Minibinder variants against an AAA+ ATPase domain-containing protein

The target is an AAA+ ATPase domain-containing protein from Bacilli, or possibly one domain of it. Its site combines a strand with neighbouring helices and loops.

Target sequence: MEYIFLSGIHGVGKSTLVTKLRKEIEIKSFSVSDLIRRAGNNINTTAKNVSGISRNQELWKNELNKIEQDGCILLLDGHFCLLDSNSNITMLPFSTFEGTNMLKIILMQNKPQVIRERLLKRDNNEYSIELLEEFQNSEIRQTIKYSEQRNIELFIYDETEPFQELINFVRS

Starting 75-residue minibinder: MRIDLEFDEDDLRGVTAAITFGDDPDDDPNDILAFVQVRVNGRRYAASIRAPSARELVAASREFAREARREDRRR

The two are predicted to dock like this:
Amino acid sequence: MEYIFLSGIHGVGKSTLVTKLRKEIEIKSFSVSDLIRRAGNNINTTAKNVSGISRNQELWKNELNKIEQDGCILLLDGHFCLLDSNSNITMLPFSTFEGTNMLKIILMQNKPQVIRERLLKRDNNEYSIELLEEFQNSEIRQTIKYSEQRNIELFIYDETEPFQELINFVRS
Amino acid sequence: MRIDLEFDEDDLRGVTAAITFGDDPDDDPNDILAFVQVRVNGRRYAASIRAPSARELVAASREFAREARREDRRR
Repeated sequence: MEYIFLSGIHGVGKSTLVTKLRKEIEIKSFSVSDLIRRAGNNINTTAKNVSGISRNQELWKNELNKIEQDGCILLLDGHFCLLDSNSNITMLPFSTFEGTNMLKIILMQNKPQVIRERLLKRDNNEYSIELLEEFQNSEIRQTIKYSEQRNIELFIYDETEPFQELINFVRS
Repeated sequence: MRIDLEFDEDDLRGVTAAITFGDDPDDDPNDILAFVQVRVNGRRYAASIRAPSARELVAASREFAREARREDRRR
């Protein structure tokens, strides 16, 4: 099952971006958390928890392979880093994505102030700008590293990139 | 982190570029891994670049921009 990976920390604006993409391209979108939940694991997706990651590696991949594409591009919403319950940043092992067919990566980034405002509004949680900067920088680093190590095409998107260039990347 | 490159060279007129990388206090300061996106006449060209310093990263990114301009002219 080929898919495009949409990387970016919680609150960066991935769901808004997916909505914009769907106006132009037939897309089926899932998060890794949704696939884990479909596999019968009840993981709280509003808190960034690292427990159970290694136990769930095969389960969510099985759910991914059950998806019927029906001519749609498959977009998998995820991240390479997690923020644990103690506000520690944890890097997922790159083996987390082994056995999958990641065709391309889109990394979404945003200003930490925008991310903070979205998280406060959606989660009623207040994160420091410094923590969000650190969290996003870790995600950026790991995304670039994974892309380079696996020779996977990468598009880094923020509001300064022309949206048409992202469309071209997705269709290419 | 994002750095927007400005070009004053005639051979890079109409070219824009951005360098993206993530800082980590545990990273080797002499091994910077970055991603460079160059735009030539609206078309995107991109690559990962490793460099031993920020100065060398900017220089390598500028050379990548020249290569992107040459490739774009062949289209």

All structures and binding outcomes here are computed, and none has been checked by experiment. Each mutant is made from, and compared with, the best design so far, called the incumbent. Substitutions are always in the binder.

1. Binder strand residues T20 and F35 both rest on the target's I156, with T20 also touching I140, and F35 touching I144 and L154. Would T20S with F35V hurt the binder's grip? Result: Yes, predicted binding is far weaker. No reliable pose emerges. Both side chains shrink, which probably leaves this hydrophobic patch poorly covered.

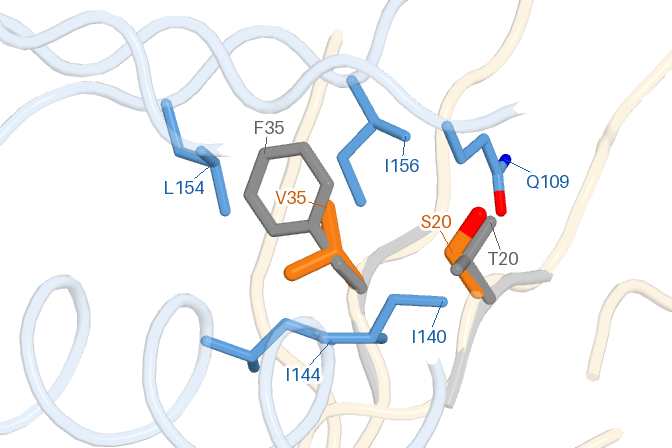
T20S and F35V on the earlier pose near target I140, I144, L154 and I156, with old side chains gray, new ones orange and target residues blue. Here and below, any dashes link polar atoms that lie close in one sampled model; some don't hold up in repeat predictions, and the text doesn't count them.

2. The binder's loop residue G22 grazes target N137, I140 and R141. Its strand residue Q37 lies against target I156 and hydrogen-bonds to that residue's backbone and to E161. True or false: the G22A, Q37R mutant binds less tightly than the incumbent. Result: True, it is predicted to bind far less tightly. Its placement is uncertain. Arginine may fit poorly where glutamine's amide meets the target backbone, and alanine may restrict the loop.

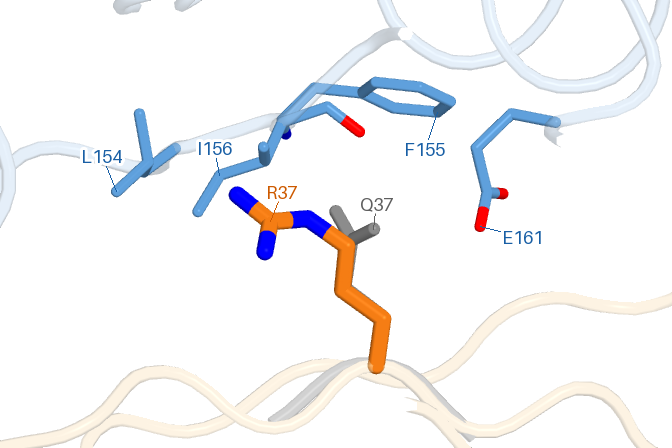
Q37R overlaid on the earlier pose, beside target I156 and E161.

3. Binder T20 touches target I140 and I156, while D27, in a binder loop, only brushes R141. How should T20Y with D27E rank against the incumbent? Result: Above it in predicted binding, so both substitutions carry forward. Y20 lies against target Q109 and I156, and E27 forms a salt bridge with K145. The broad ring, the longer acidic side chain or both may help by reaching further.

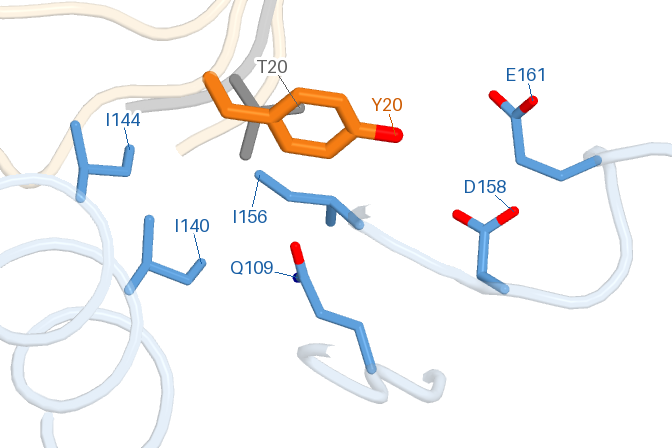
T20Y among target Q109, I140, I144 and I156.

4. At the start of the binder's first strand, M1 makes a backbone hydrogen bond to target N137. Binder loop residue D23 scarcely reaches target R141. How is binding affected by M1N with D23V? Result: Positively, in the prediction, and this mutant becomes the incumbent. N1 keeps the backbone bond and adds a side-chain bond to N137, while V23 makes a backbone hydrogen bond to R141. Valine may settle the loop against the target helix, though neither substitution is tested alone.

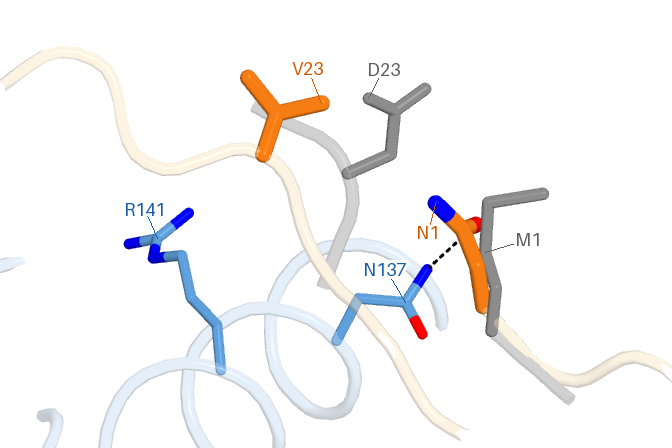
M1N and D23V beside target N137 and R141.

5. Binder N1 hydrogen-bonds to target N137, and Y20 meets target Q109 and I156. Evaluate N1M with Y20T: better binder, worse binder, or equivalent? Result: A worse binder, as modelled. M1 keeps only the backbone bond, and T20 returns to I140 and I156. Binder Q37 and R44 lose hydrogen bonds to target E161 and E165 respectively, although binder R39 gains contact with E165. Removing the aromatic ring plausibly loosens the fit.

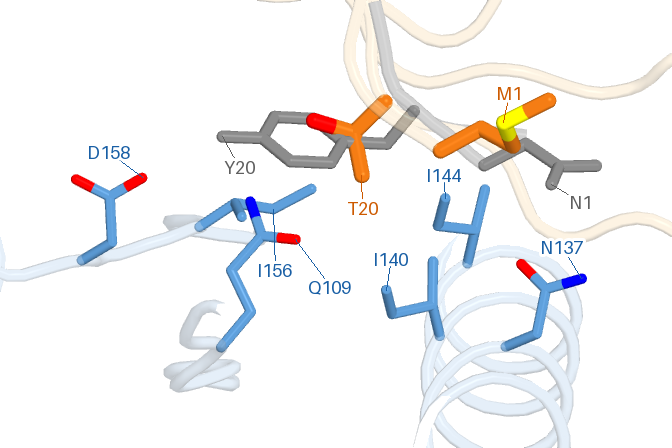
N1M and Y20T with target Q109, N137, I140 and I156.

6. Binder N1 bonds to target N137 through both backbone and side chain, and loop residue D24 leans on target R141. Would N1L with D24Y weaken the binder's hold? Result: No, binding is expected to hold steady, and the incumbent stays. L1 hardly meets N137, while Y24 still leans on R141. This suggests that neither the N137 bonds nor the charge at position 24 is essential.

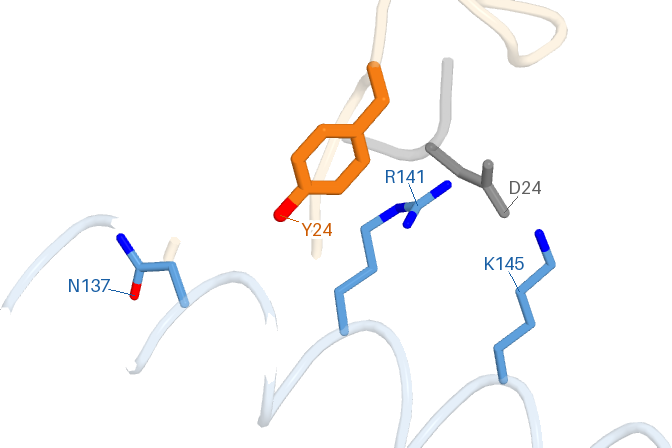
D24Y near target N137, R141 and K145.

7. Binder Q37 bonds to target I156 and E161. On the same strand, R39 hydrogen-bonds to the target's T160 backbone and touches P162. True or false: Q37G with R39P loosens binding. Result: True, and the predicted loss is large. No dependable pose is found. Glycine removes the amide side chain, and both glycine and proline tend to destabilize strands, so the binding surface itself may be distorted.

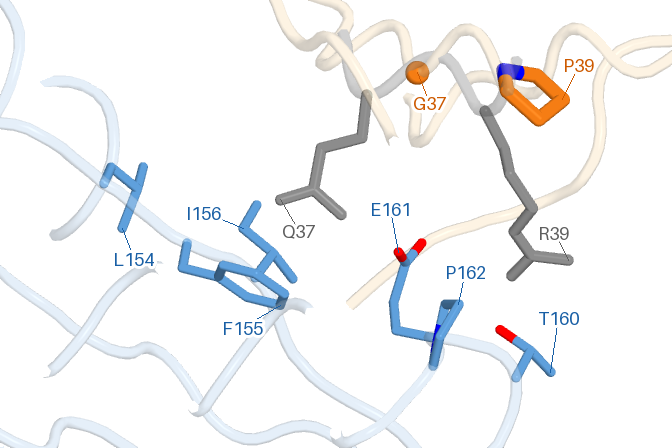
Q37G and R39P placed on the earlier pose, near target I156, T160, E161 and P162.

8. Binder strand residue F21 skims target I144. R44, on the binder's fourth strand, hydrogen-bonds to the target's L154 backbone, touches F155 and E165, and makes a backbone bond to E165. Where should F21Y with R44K rank? Result: Far below the incumbent in computed binding. Y21 only grazes target N137, I140 and I144. K44 retains just the F155 contact, and binder Q37 loses its bond to E161. Lysine keeps the charge, so the loss may reflect arginine's greater reach and hydrogen-bonding capacity, though Y21 could contribute.

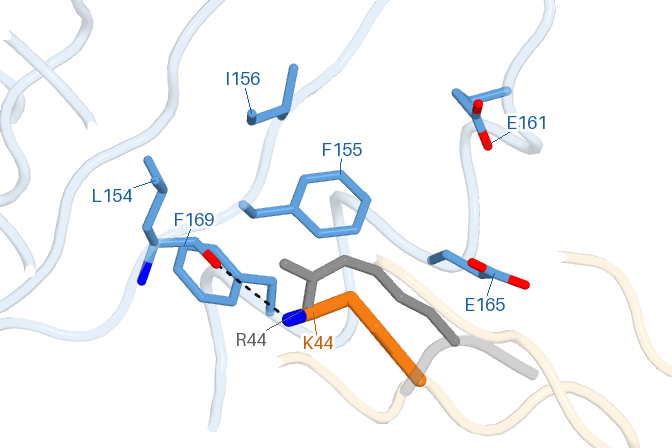
R44K beside target L154, F155 and E165.

9. Binder N1 hydrogen-bonds to target N137, whereas N41, in a binder loop, has no lasting target contact. How do N1M and N41G affect binding? Result: Hardly at all, by prediction, and neither is kept. M1 preserves the backbone bond, and G41 likewise makes no stable contact. The side-chain bond to N137 again looks dispensable, which points to Y20T as the likelier cause of the decline in mutant 5.

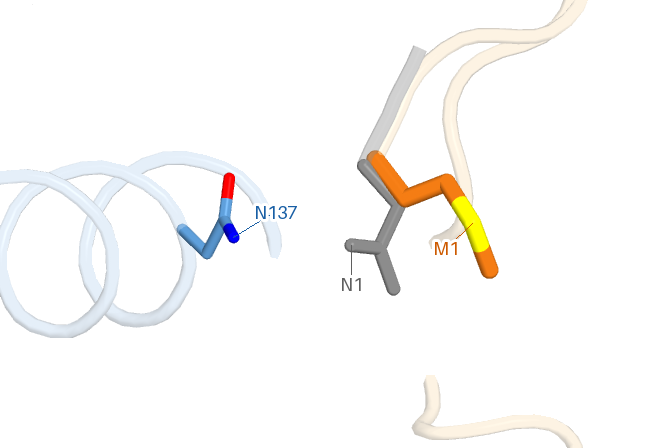
N1M next to target N137.

10. Binder Y20 rests on target Q109 and I156, and R39 engages target T160 and P162. Is the Y20F, R39N mutant better, worse or equivalent? Result: It is predicted to be a worse binder. F20 keeps both of tyrosine's partners, but N39 has no persistent contact. Asparagine is probably too short to reach the target loop, although a role for the missing hydroxyl is not excluded.

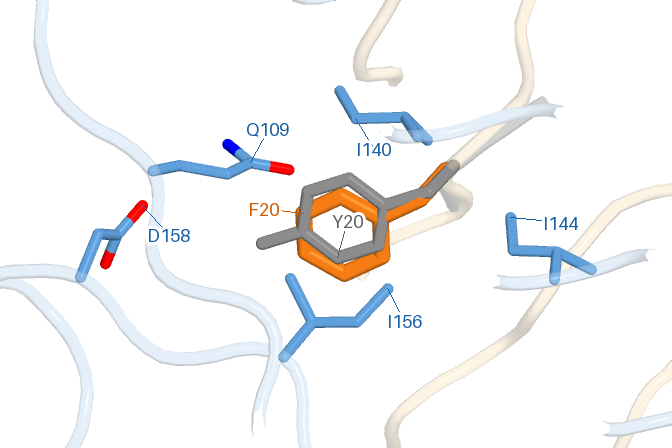
Y20F among target Q109, I140, I144 and I156.

11. The binder's R39 and R44 hydrogen-bond to the target backbone at T160 and L154 respectively. Would R39S with R44V hurt the grip? Result: Yes, modelled binding weakens greatly. S39 loses steady contact, and V44 touches target F155 and E165 without arginine's hydrogen bonds. Binder Q37 gains contact with F155 but loses its bond to E161. Packing alone seems unable to replace the bonds made by these long polar side chains.

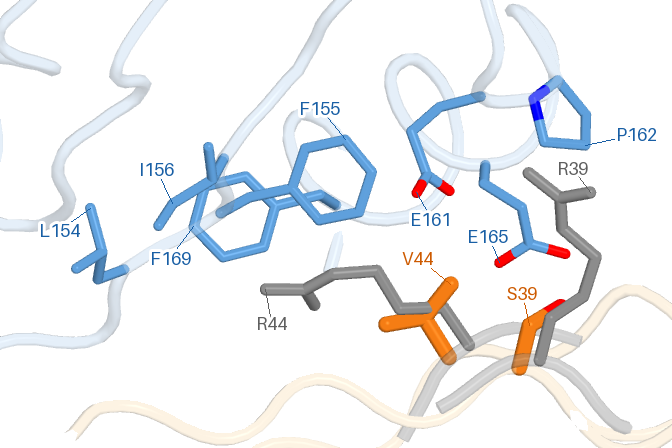
R39S and R44V with target L154, F155, P162 and E165.

12. Binder Q37 bonds to target I156 and E161, while R39 reaches target T160 and P162. True or false: the Q37V, R39L mutant binds less tightly than the incumbent. Result: True, by a wide predicted margin. The binder cannot be placed with confidence. Valine and leucine sit comfortably in strands, so the likelier problem is that their side chains cannot form hydrogen bonds.

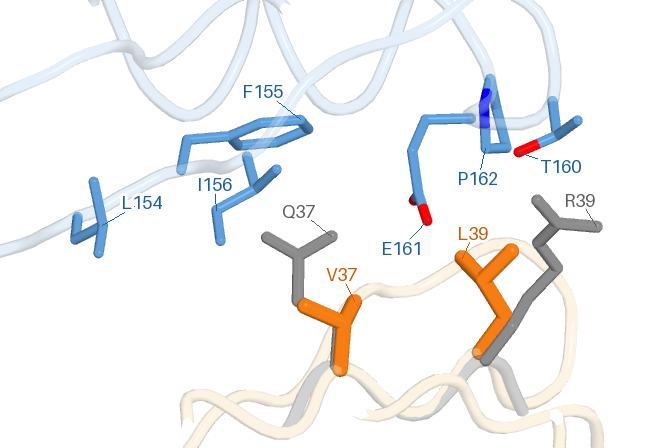
Q37V and R39L superimposed on the earlier pose, near target I156, T160, E161 and P162.

13. R2, on the binder's first strand, forms a salt bridge with target D158. L33, on its third, lies against the target helix at I144, K145 and E148. How should R2Y with L33Y rank? Result: Far below the incumbent in predicted binding. Y2 has no stable contact, Y33 keeps I144 and K145 but loses E148, and binder N1 loses its side-chain bond to N137. The missing charge pair, an awkward fit for the bulkier ring at 33, or both could be responsible.

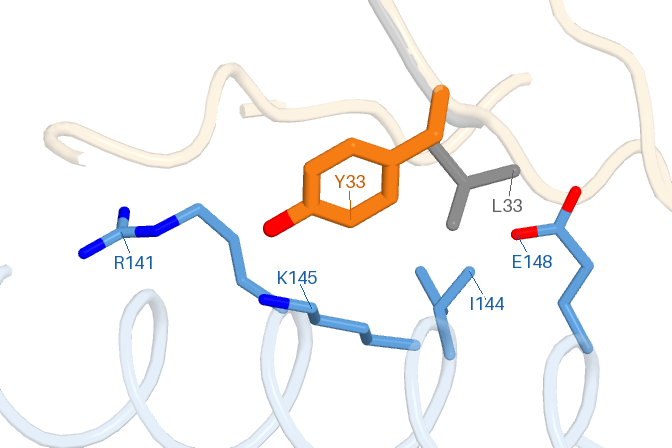
L33Y beside target I144, K145 and E148.

14. Binder N1 bonds to target N137, and Q37 to target E161 and the I156 backbone. How is binding affected by N1M with Q37R? Result: Negatively, with a large computed loss. M1 keeps its backbone bond. R37 forms a salt bridge with E161 but gives up I156. Binder Y20 gains a bond to E161, while R44 loses its bonds to L154 and E165. Since N1M is tolerated in mutant 9, Q37R is the probable cause, perhaps because the longer side chain disrupts bonding along the target strand.

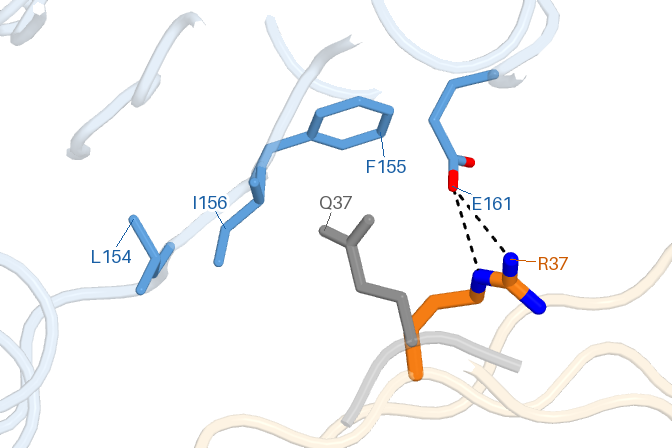
Q37R with target L154, F155, I156 and E161.

15. On the binder's fourth strand, R43 brushes target E165 and R50 forms a salt bridge with target E148. Evaluate R43M with R50I: better, worse or equivalent? Result: Far worse in predicted binding. The binder adopts a different pose, with M43 against the target's R55 and I50 against the target's S33, I36 and R37. Replacing two positive charges with hydrophobic groups may remove an attraction that orients the binder at the original site.

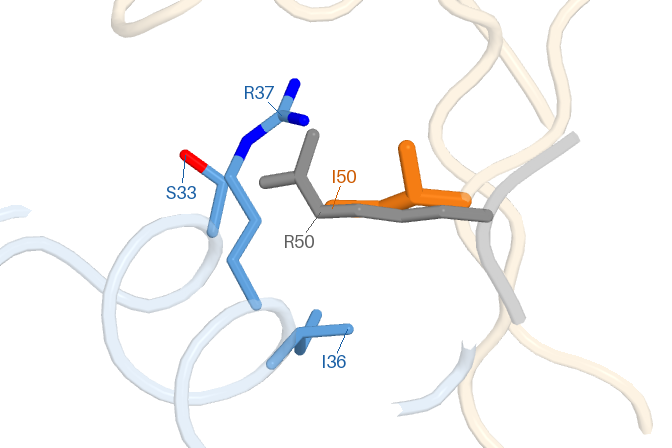
R50I near target S33, I36 and R37, with the earlier binder laid onto the new pose.

The best design is mutant 4, which carries M1N, T20Y, D23V and D27E. Its predicted binding ranks far above the start, and its interface is modelled with confidence, although the salt bridge from E27 to target K145 is not among its final contacts.

Final sequence: NRIDLEFDEDDLRGVTAAIYFGVDPDEDPNDILAFVQVRVNGRRYAASIRAPSARELVAASREFAREARREDRRR

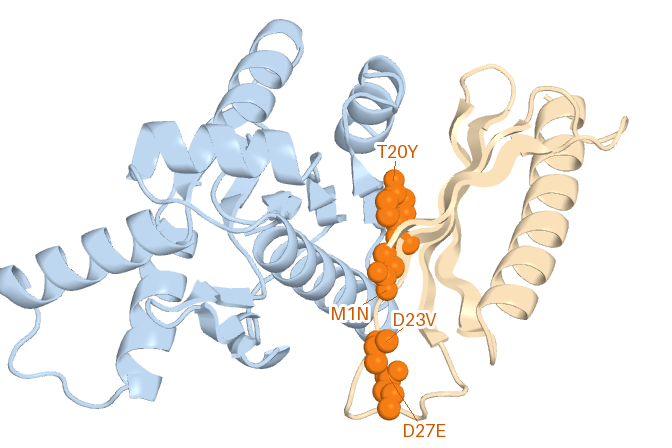
The final complex, with the target pale blue, the binder pale orange and side chains that differ from the start as orange spheres.

Against this target, the predictions favor hydrophobic cover flanked by hydrogen bonds and charge pairs, though paired substitutions leave each position's share an inference. The cover comes from an aromatic ring at binder position 20, over target Q109 and I156, together with binder F35 and L33 around target I144. Binder Q37, R39 and R44 supply polar side chains of suitable length to bond to the target backbone at I156, T160 and L154. Arginines at binder positions 2 and 50 pair with target D158 and E148.

Binder positions 1, 24 and 41 appear tolerant of the substitutions tried. The predictions argue against shrinking the side chains at 20 and 35, enlarging L33 while removing R2, trading the interface arginines for shorter or nonpolar residues, and replacing Q37, even with a residue that offers a new salt bridge.